# Designing a minibinder against a Micrococcales cupin protein

The target is an (S)-ureidoglycine aminohydrolase cupin domain-containing protein from Micrococcales, possibly just one domain of it. Its binding site consists mostly of strands and loops, with many acidic residues alongside Trp45, Val80, Arg120 and Tyr134.

Target sequence: MSAGGESAADEAAAVTGAGGVTGMQPGSVVHARGASLSHEPVEGWQKVSGEPTTAAHELGAFAGTEFGLWEMSAGSMLDVEADEVFLVIGGTATVEFLEPELPSIDLEPGSIVRLGEGMRTRWTVTGAPLRKLYVVEGGE

Starting binder, 84 residues: SEEERFEEALKELRRNFEEYMKELQDSPDSEEAFRDFMDRNKPRIEFLLEAMENGEVLEGFGSYETRKFLRIMSFYYDKYLELQ

Predicted complex (target, then binder):
């Protein structure tokens, strides 16, 4: 399965019907490390150093949650977090917790992290790209 | 159109949010800054959150980033009501 072929993320995004159904169906698979993601520059308020970019690709919804892939290139950015659990698939980074103040954490593939709604953070990616599978409260 | 109203409201809210985030860089836990942001944006946030719940205008704004932003605004709105 090449980067030039259909990824499971592309396949899921291409599935549409009445009402705009998108997302992974039961029985489908996405190979998270190989999925191609489209990056955008971070917002002006978010940029701390370098020229970081981020990508988000929604994969689906399950049990009142939404899940997908998120990725950040090298650099540092500020963020405000949603209530979330994530698993790092690749890369390395440090997350500083600005409010509430908590000890910073170092991320590597396999890290599982719990974020609380409204936390203000600073992300610094040193082993780019940092890619994570995220799970957040689903939209209704 | 309602889509145009949604787009304009979201654009203005994002602009005001950026200003608020810049203010927090110097005063990370400013309740006054939070209240000022919410006082200025409460009606706009209410409009946007209601539009999201109704599902009427979101196809052009259904991105992950927009949904995340509005979830954060919903969290701020709840906090603001608790501080009243």
């Amino acid at each position: 399965m090449s980067a030039g072929g259909e990824s499971a993320a592309d396949e899921a995004a291409a599935v549409t019907g009445a009402g705009g159904v998108t997302g992974m169906q039961p029985g489908s698979v996405v190979h998270a490390r190989g999925a191609s993601l489209s990056h955008e520059p971070v917002e002006g308020w978010q940029k701390v150093s370098g020229e970081p970019t981020t990508a988000a690709h929604e994969l689906g919804a399950f049990a009142g949650t939404e899940f997908g892939l998120w990725e950040m290139s090298a650099g540092s950015m500020l963020d405000v977090e949603a209530d979330e659990v994530f698993l790092v698939i690749g890369g390395t980074a440090t997350v500083e917790f600005l409010e509430p103040e908590l000890p910073s954490i170092d991320l590597e593939p396999g890290s599982i992290v719990r974020l609380g709604e409204g936390m203000r953070t600073r992300w610094t990616v040193t082993g780019a790209p940092l890619r994570k599978l995220y799970v957040v409260e689903g939209g209704e | 159109s309602e889509e145009e109203r949604f787009e304009e409201a979201l654009k203005e809210l994002r602009r005001n949010f950026e200003e608020y985030m810049k203010e927090l860089q110097d005063s990370p836990d400013s309740e006054e800054a939070f209240r000022d942001f919410m006082d200025r944006n409460k009606p706009r946030i209410e409009f946007l959150l209601e539009a999201m719940e109704n599902g009427e205008v979101l196809e052009g704004f259904g991105s992950y980033e927009t949904r995340k932003f509005l979830r954060i605004m919903s969290f701020y709105y709840d906090k603001y009501l608790e501080l009243q």

The binder meets this site mainly through its first and third helices. All structures and outcomes described here are computed predictions about the interface, not measurements. Each round changes the parent sequence, meaning the best design so far, and is compared with it. Substitutions are always in the binder.

## Around target Trp45 and Arg120

Round 1 tries Glu18Asp/Phe75Arg, and predicted affinity is much lower. In helix 1, Asp18 still lies against target Trp45 and adds a hydrogen bond to its backbone. In helix 3, Phe75 covers target Glu117 and Gly118, whereas arginine reaches only Glu117. Losing a flat ring over the glycine may be costly, but the two effects cannot be separated.

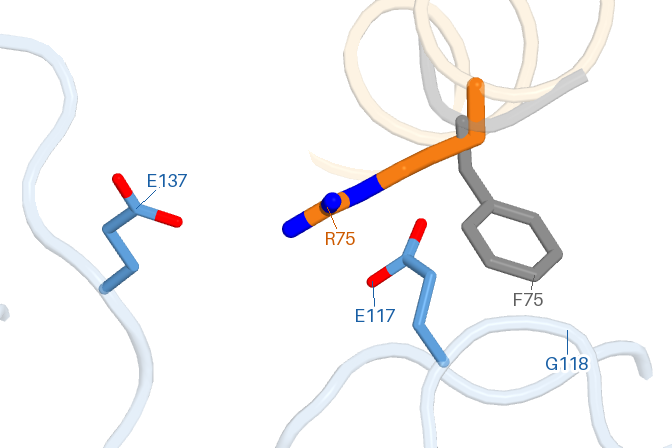
Phe75Arg near target Glu117, Gly118 and Glu137, with the old side chain in gray, the new one in orange and target residues in blue. The close-ups each come from a single predicted structure, whose polar contacts are dashed; a bond that most other predictions lack is treated as absent in the text.

In round 2, Met21Gly is predicted to weaken binding. Methionine rests against target Trp45, Val80 and Arg120, while glycine only grazes Trp45. Removing the side chain probably leaves a gap, and binder Glu18 also ends up near the like charge of target Glu43.

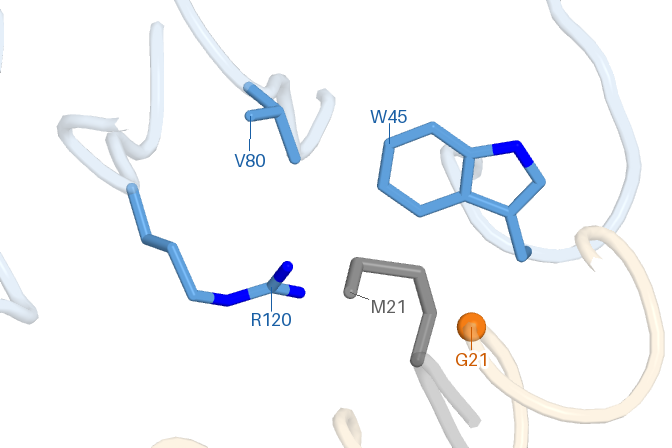
Met21Gly with target Trp45, Val80 and Arg120.

Glu18Ser, in round 3, is expected to help and enters the parent sequence. Serine makes less contact with target Trp45 than glutamate does, and binder Lys22 now leans on the ring. One plausible benefit is the removal of a negative charge facing an acidic target.

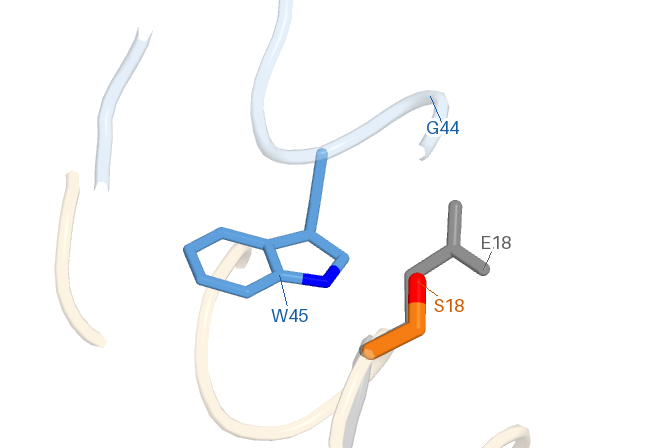
Glu18Ser beside target Gly44 and Trp45.

Round 4 makes Leu24Glu, which is expected to give a weaker binder. Leucine's packing against target Arg120 becomes a salt bridge, and the backbone of binder Pro28 loses its hydrogen bond to that arginine. Charged groups pay a price for shedding water, so the ion pair may be worth less than the nonpolar contact it replaces.

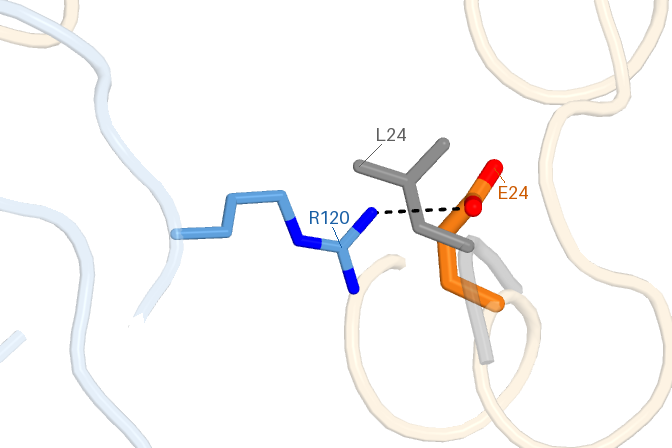
Leu24Glu next to target Arg120.

With Lys22Thr in round 5, predicted affinity is about the same, and the parent sequence stands. The shorter threonine scarcely reaches target Trp45, suggesting that lysine's contact with the ring adds little.

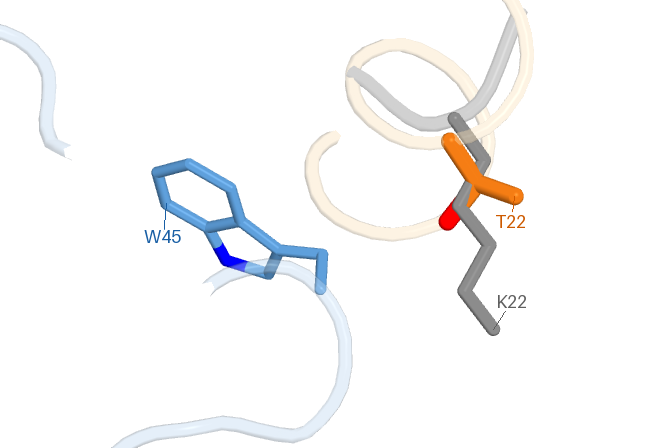
Lys22Thr beside target Trp45.

## The binder's aromatic side chains

Phe17Tyr, the helix 1 substitution of round 6, is expected to hurt. Both rings sit against target Trp45, so the contacts do not explain the difference. The added hydroxyl may be poorly accommodated in these nonpolar surroundings.

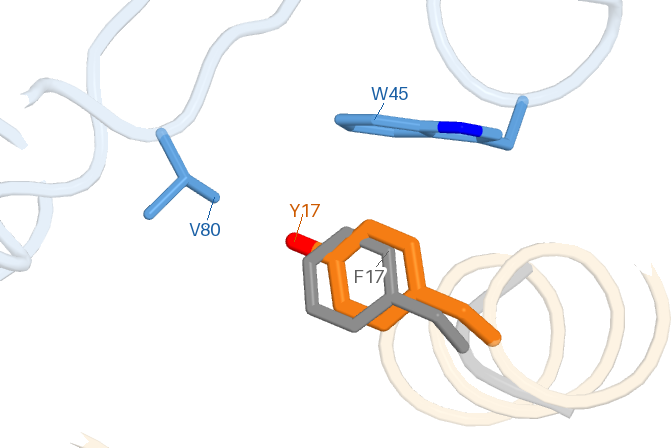
Phe17Tyr with target Trp45 and Val80.

Round 7 moves to helix 3 with Tyr64Met, and predicted affinity is lower. Tyrosine lies across target Ala56, Glu58 and Tyr134, with a backbone hydrogen bond to Glu58. Methionine keeps only the Tyr134 contact, so a broad ring seems to cover this surface better than a narrow, flexible chain.

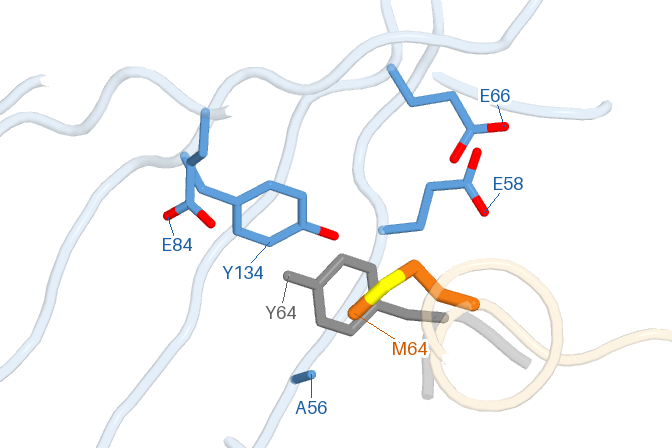
Tyr64Met among target Ala56, Glu58, Glu66, Glu84 and Tyr134.

In round 8, Phe17Ile is predicted to be very damaging. Phenylalanine reaches target Trp45, but isoleucine makes no lasting contact with the target. Taken with the tyrosine result, this suggests that position 17 needs both the reach of a ring and a fully nonpolar tip.

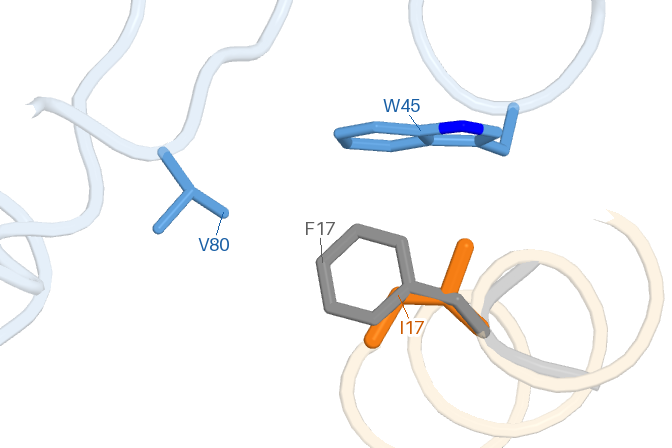
Phe17Ile with target Trp45 and Val80.

Round 9 combines Ser18Ile/Phe75Tyr, a pair predicted to weaken binding. Ile18 presses more closely on target Trp45 than serine does, and binder Lys22 loses its contact there. Tyr75 covers target Glu117 and Gly118 just as phenylalanine does. These contacts do not reveal which substitution is responsible.

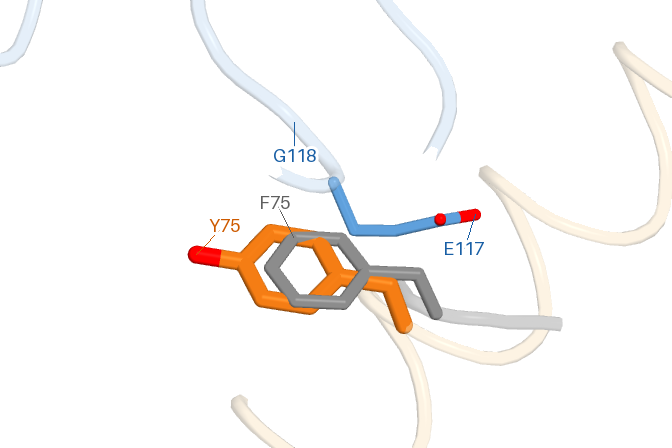
Phe75Tyr against target Glu117 and Gly118.

## Helix 1 along target Trp45, Leu78 and Val80

Ser18Leu/Gly55Tyr, in round 10, leaves predicted affinity essentially unchanged and is not carried forward. Leu18 takes over from binder Lys22 against target Trp45, while loop position 55 has no stable target contact before or after. The binder shifts, so that its Arg14 forms a salt bridge with target Glu43 and its Glu65 comes near the same acid. Gains and losses may cancel.

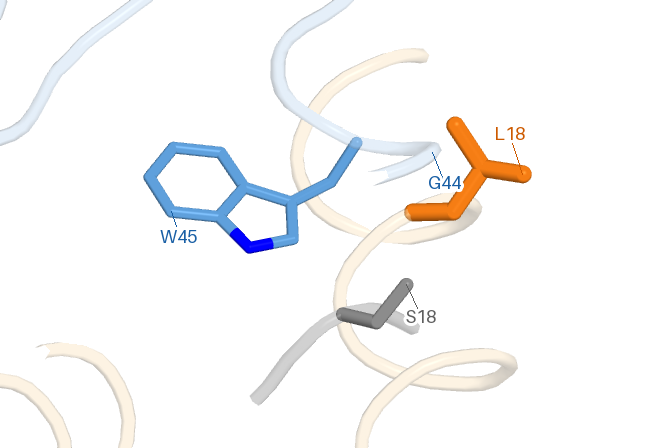
Ser18Leu beside target Gly44 and Trp45.

Round 11 tests Lys22Val, which is predicted to be tolerated but brings no gain, so lysine stays. Valine preserves the contact with target Trp45. Since threonine largely gives up that contact with the same outcome, position 22 appears permissive.

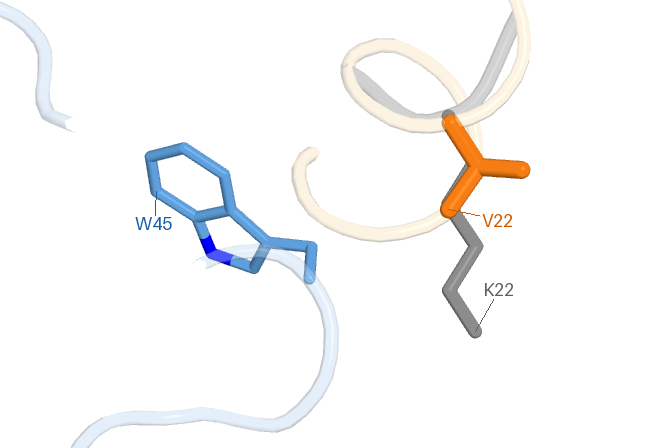
Lys22Val beside target Trp45.

The Ser18Ile/Gln25Asn variant of round 12 is expected to be a weaker binder. Ile18 again rests on target Trp45 as binder Lys22 leaves it. Further along helix 1, Gln25 lies against target Leu78, which the shorter asparagine only brushes. Isoleucine at 18 has now appeared in two unfavorable pairs, making it suspect, although it is never tested alone.

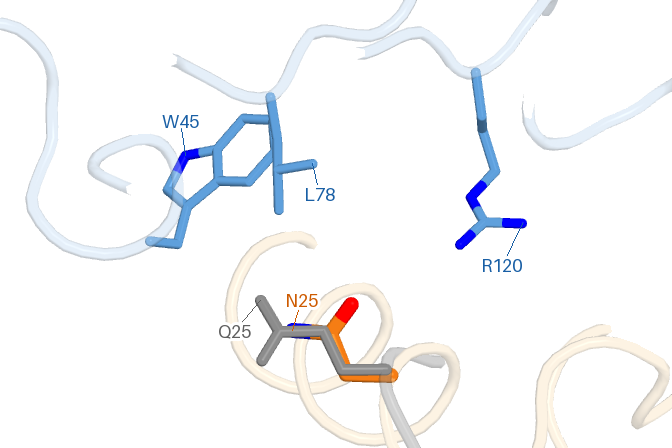
Gln25Asn with target Trp45, Leu78 and Arg120.

Round 13 introduces Met21Leu/Phe75Trp, and predicted affinity falls sharply. In the parent sequence, Met21 touches target Trp45 and Val80, and Phe75 covers target Glu117 and Gly118. The variant cannot be placed reliably on the target, so its contacts are unknown. Leucine's branching or tryptophan's bulk could each disturb the fit.

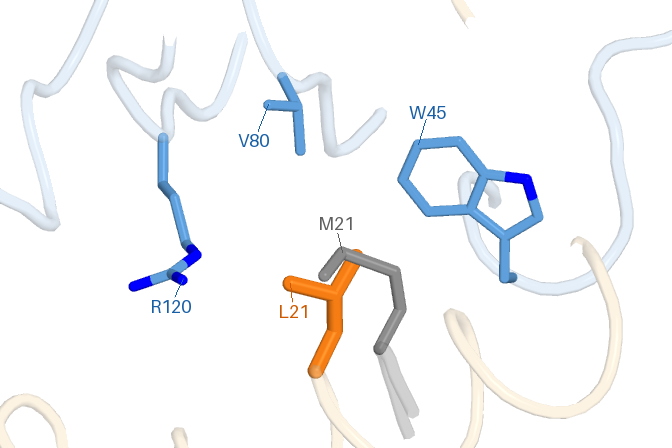
Met21Leu with target Trp45, Val80 and Arg120.

Met21Phe, in round 14, is predicted to weaken binding greatly. The ring keeps methionine's contacts with target Trp45 and Val80 and adds Leu78 and Arg120. Contacts also rearrange in helix 3, where binder Tyr64 gains target Trp70 but loses its backbone hydrogen bond to Glu58. A bulky, rigid ring may force a poorer fit overall, even though it touches more residues.

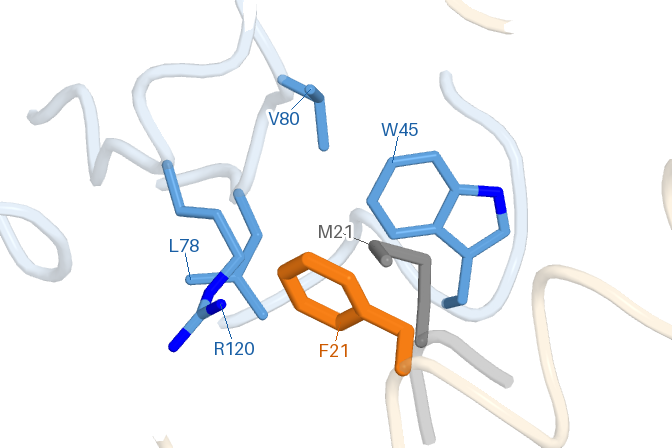
Met21Phe among target Trp45, Leu78, Val80 and Arg120.

## Helix 3 and the target's acidic surface

In round 15, Glu65Asp makes no appreciable difference to predicted affinity and is not kept. Glutamate only skims target Ala56 and Trp70, while aspartate sits near the like charge of target Glu40. Neither acid seems to find a useful partner.

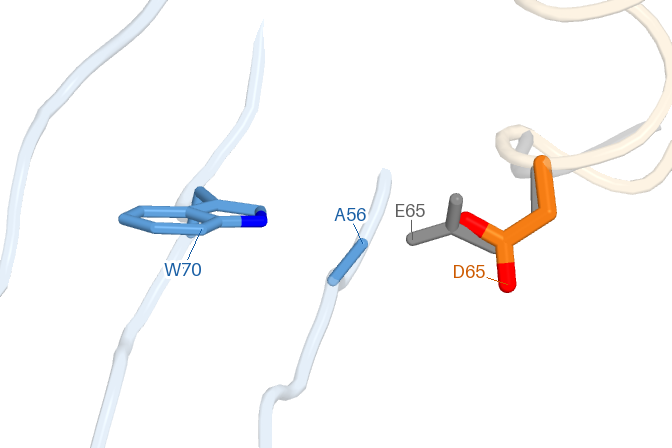
Glu65Asp near target Ala56 and Trp70.

Round 16 makes Arg71Asn/Ile72Gln, which is expected to hurt severely. In the parent sequence, Arg71 lies along target Glu137 and hydrogen bonds to its backbone, while Ile72 rests on target Val80 and Glu81. No dependable binding arrangement emerges for the variant. It gives up both a long cationic side chain and a nonpolar one, and either loss could matter.

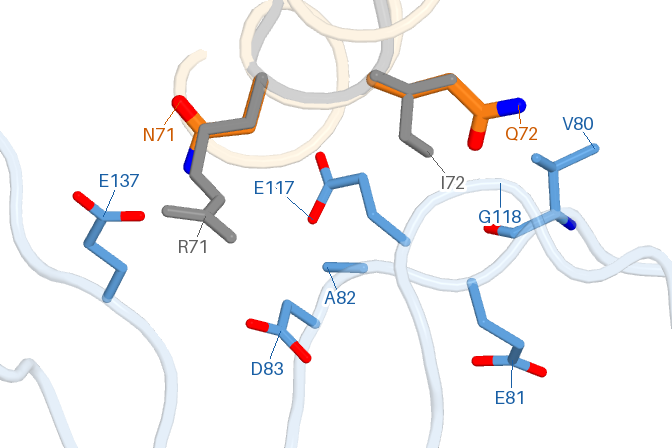
Arg71Asn/Ile72Gln laid onto the parent sequence's pose, with target Val80, Glu81, Ala82, Asp83, Glu117, Gly118 and Glu137.

Glu65Arg/Phe69Leu, in round 17, is predicted to strengthen binding, and both substitutions join the parent sequence. Where glutamate makes only glancing contact, Arg65 forms a salt bridge with target Glu40 and hydrogen bonds to Thr54 and the backbones of Glu40 and Pro41. Position 69 has no consistent target contact with either side chain.

The binder also shifts. Its Lys68 gains a salt bridge to target Glu81 and a hydrogen bond to the Val80 backbone, its Tyr64 trades Glu58 for Trp70, and its Ile72 leaves Glu81. Charge reversal beside an acidic loop is an appealing explanation for the gain, but Leu69 could contribute by changing how the helix sits.

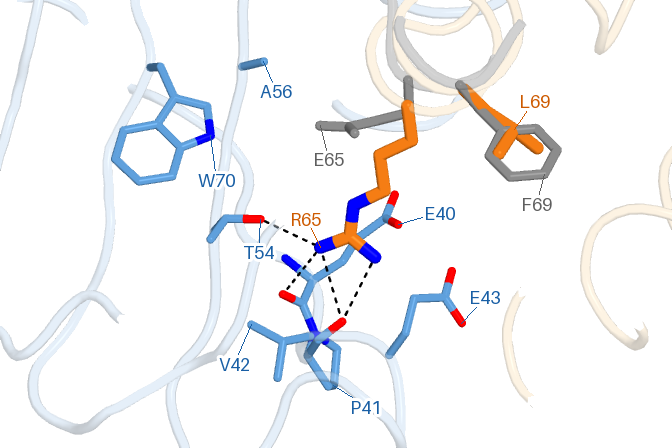
Glu65Arg/Phe69Leu with target Glu40, Pro41, Val42, Glu43, Thr54, Ala56 and Trp70.

## Between target Trp45 and Arg120

Round 18 tries Met21Asn, and predicted affinity holds about level, so methionine remains. Asparagine keeps the contact with target Trp45, loses Val80 and forms a hydrogen bond to Arg120, while binder Pro28 loses its own bond to that arginine. The new polar contact may offset these losses, which suggests that position 21 need not be hydrophobic.

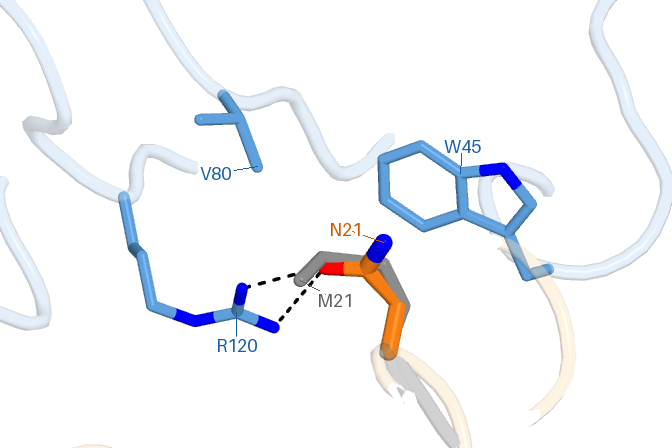
Met21Asn with target Trp45, Val80 and Arg120.

## The assembled interface

The best design comes from round 17 and carries Glu18Ser/Glu65Arg/Phe69Leu. It is expected to be a much stronger binder than the starting design, and its interface is modelled with confidence.

Final sequence: SEEERFEEALKELRRNFSEYMKELQDSPDSEEAFRDFMDRNKPRIEFLLEAMENGEVLEGFGSYRTRKLLRIMSFYYDKYLELQ

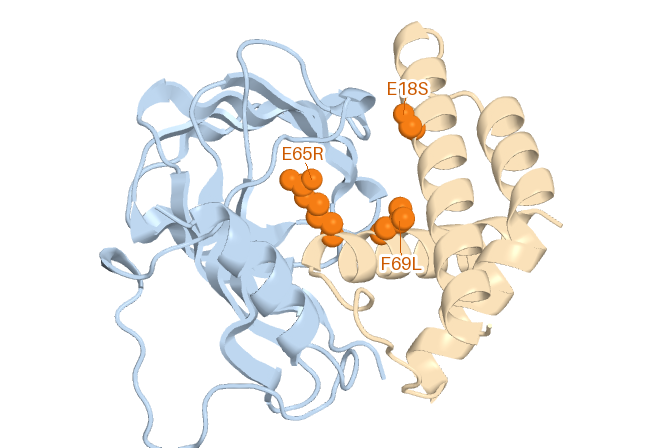
The final complex, with the target in pale blue, the binder in pale orange and side chains that differ from the start as orange spheres.

## What the target wants from a binder

On helix 1, the predictions favor Phe17 against target Trp45 and Val80, over either tyrosine or isoleucine. Position 21 suits a moderately sized side chain such as methionine or asparagine, with glycine and phenylalanine best avoided. Leucine is preferred to glutamate at 24, beside target Arg120, and serine to glutamate at 18. Position 22 accepts lysine, threonine or valine.

On helix 3, the predictions favor the ring of Tyr64 over target Ala56, Trp70 and Tyr134, and positive side chains facing the target's acids. Binder Arg65 pairs with Glu40, Arg67 with Glu58 and Glu66, Lys68 with Asp79 and Glu81, and Arg71 with Glu66. Nonpolar Ile72 on target Val80 and Phe75 on Glu117 and Gly118 also look worth keeping. The evidence for these is less direct, since Arg65, Arg71, Ile72 and Phe75 are assessed only in paired substitutions, and Arg67 and Lys68 are never varied.

Overall, the predictions favor well-fitted packing around Trp45 and long cationic side chains across the acidic surface. They argue against adding bulk or a salt bridge at the expense of packing that already fits.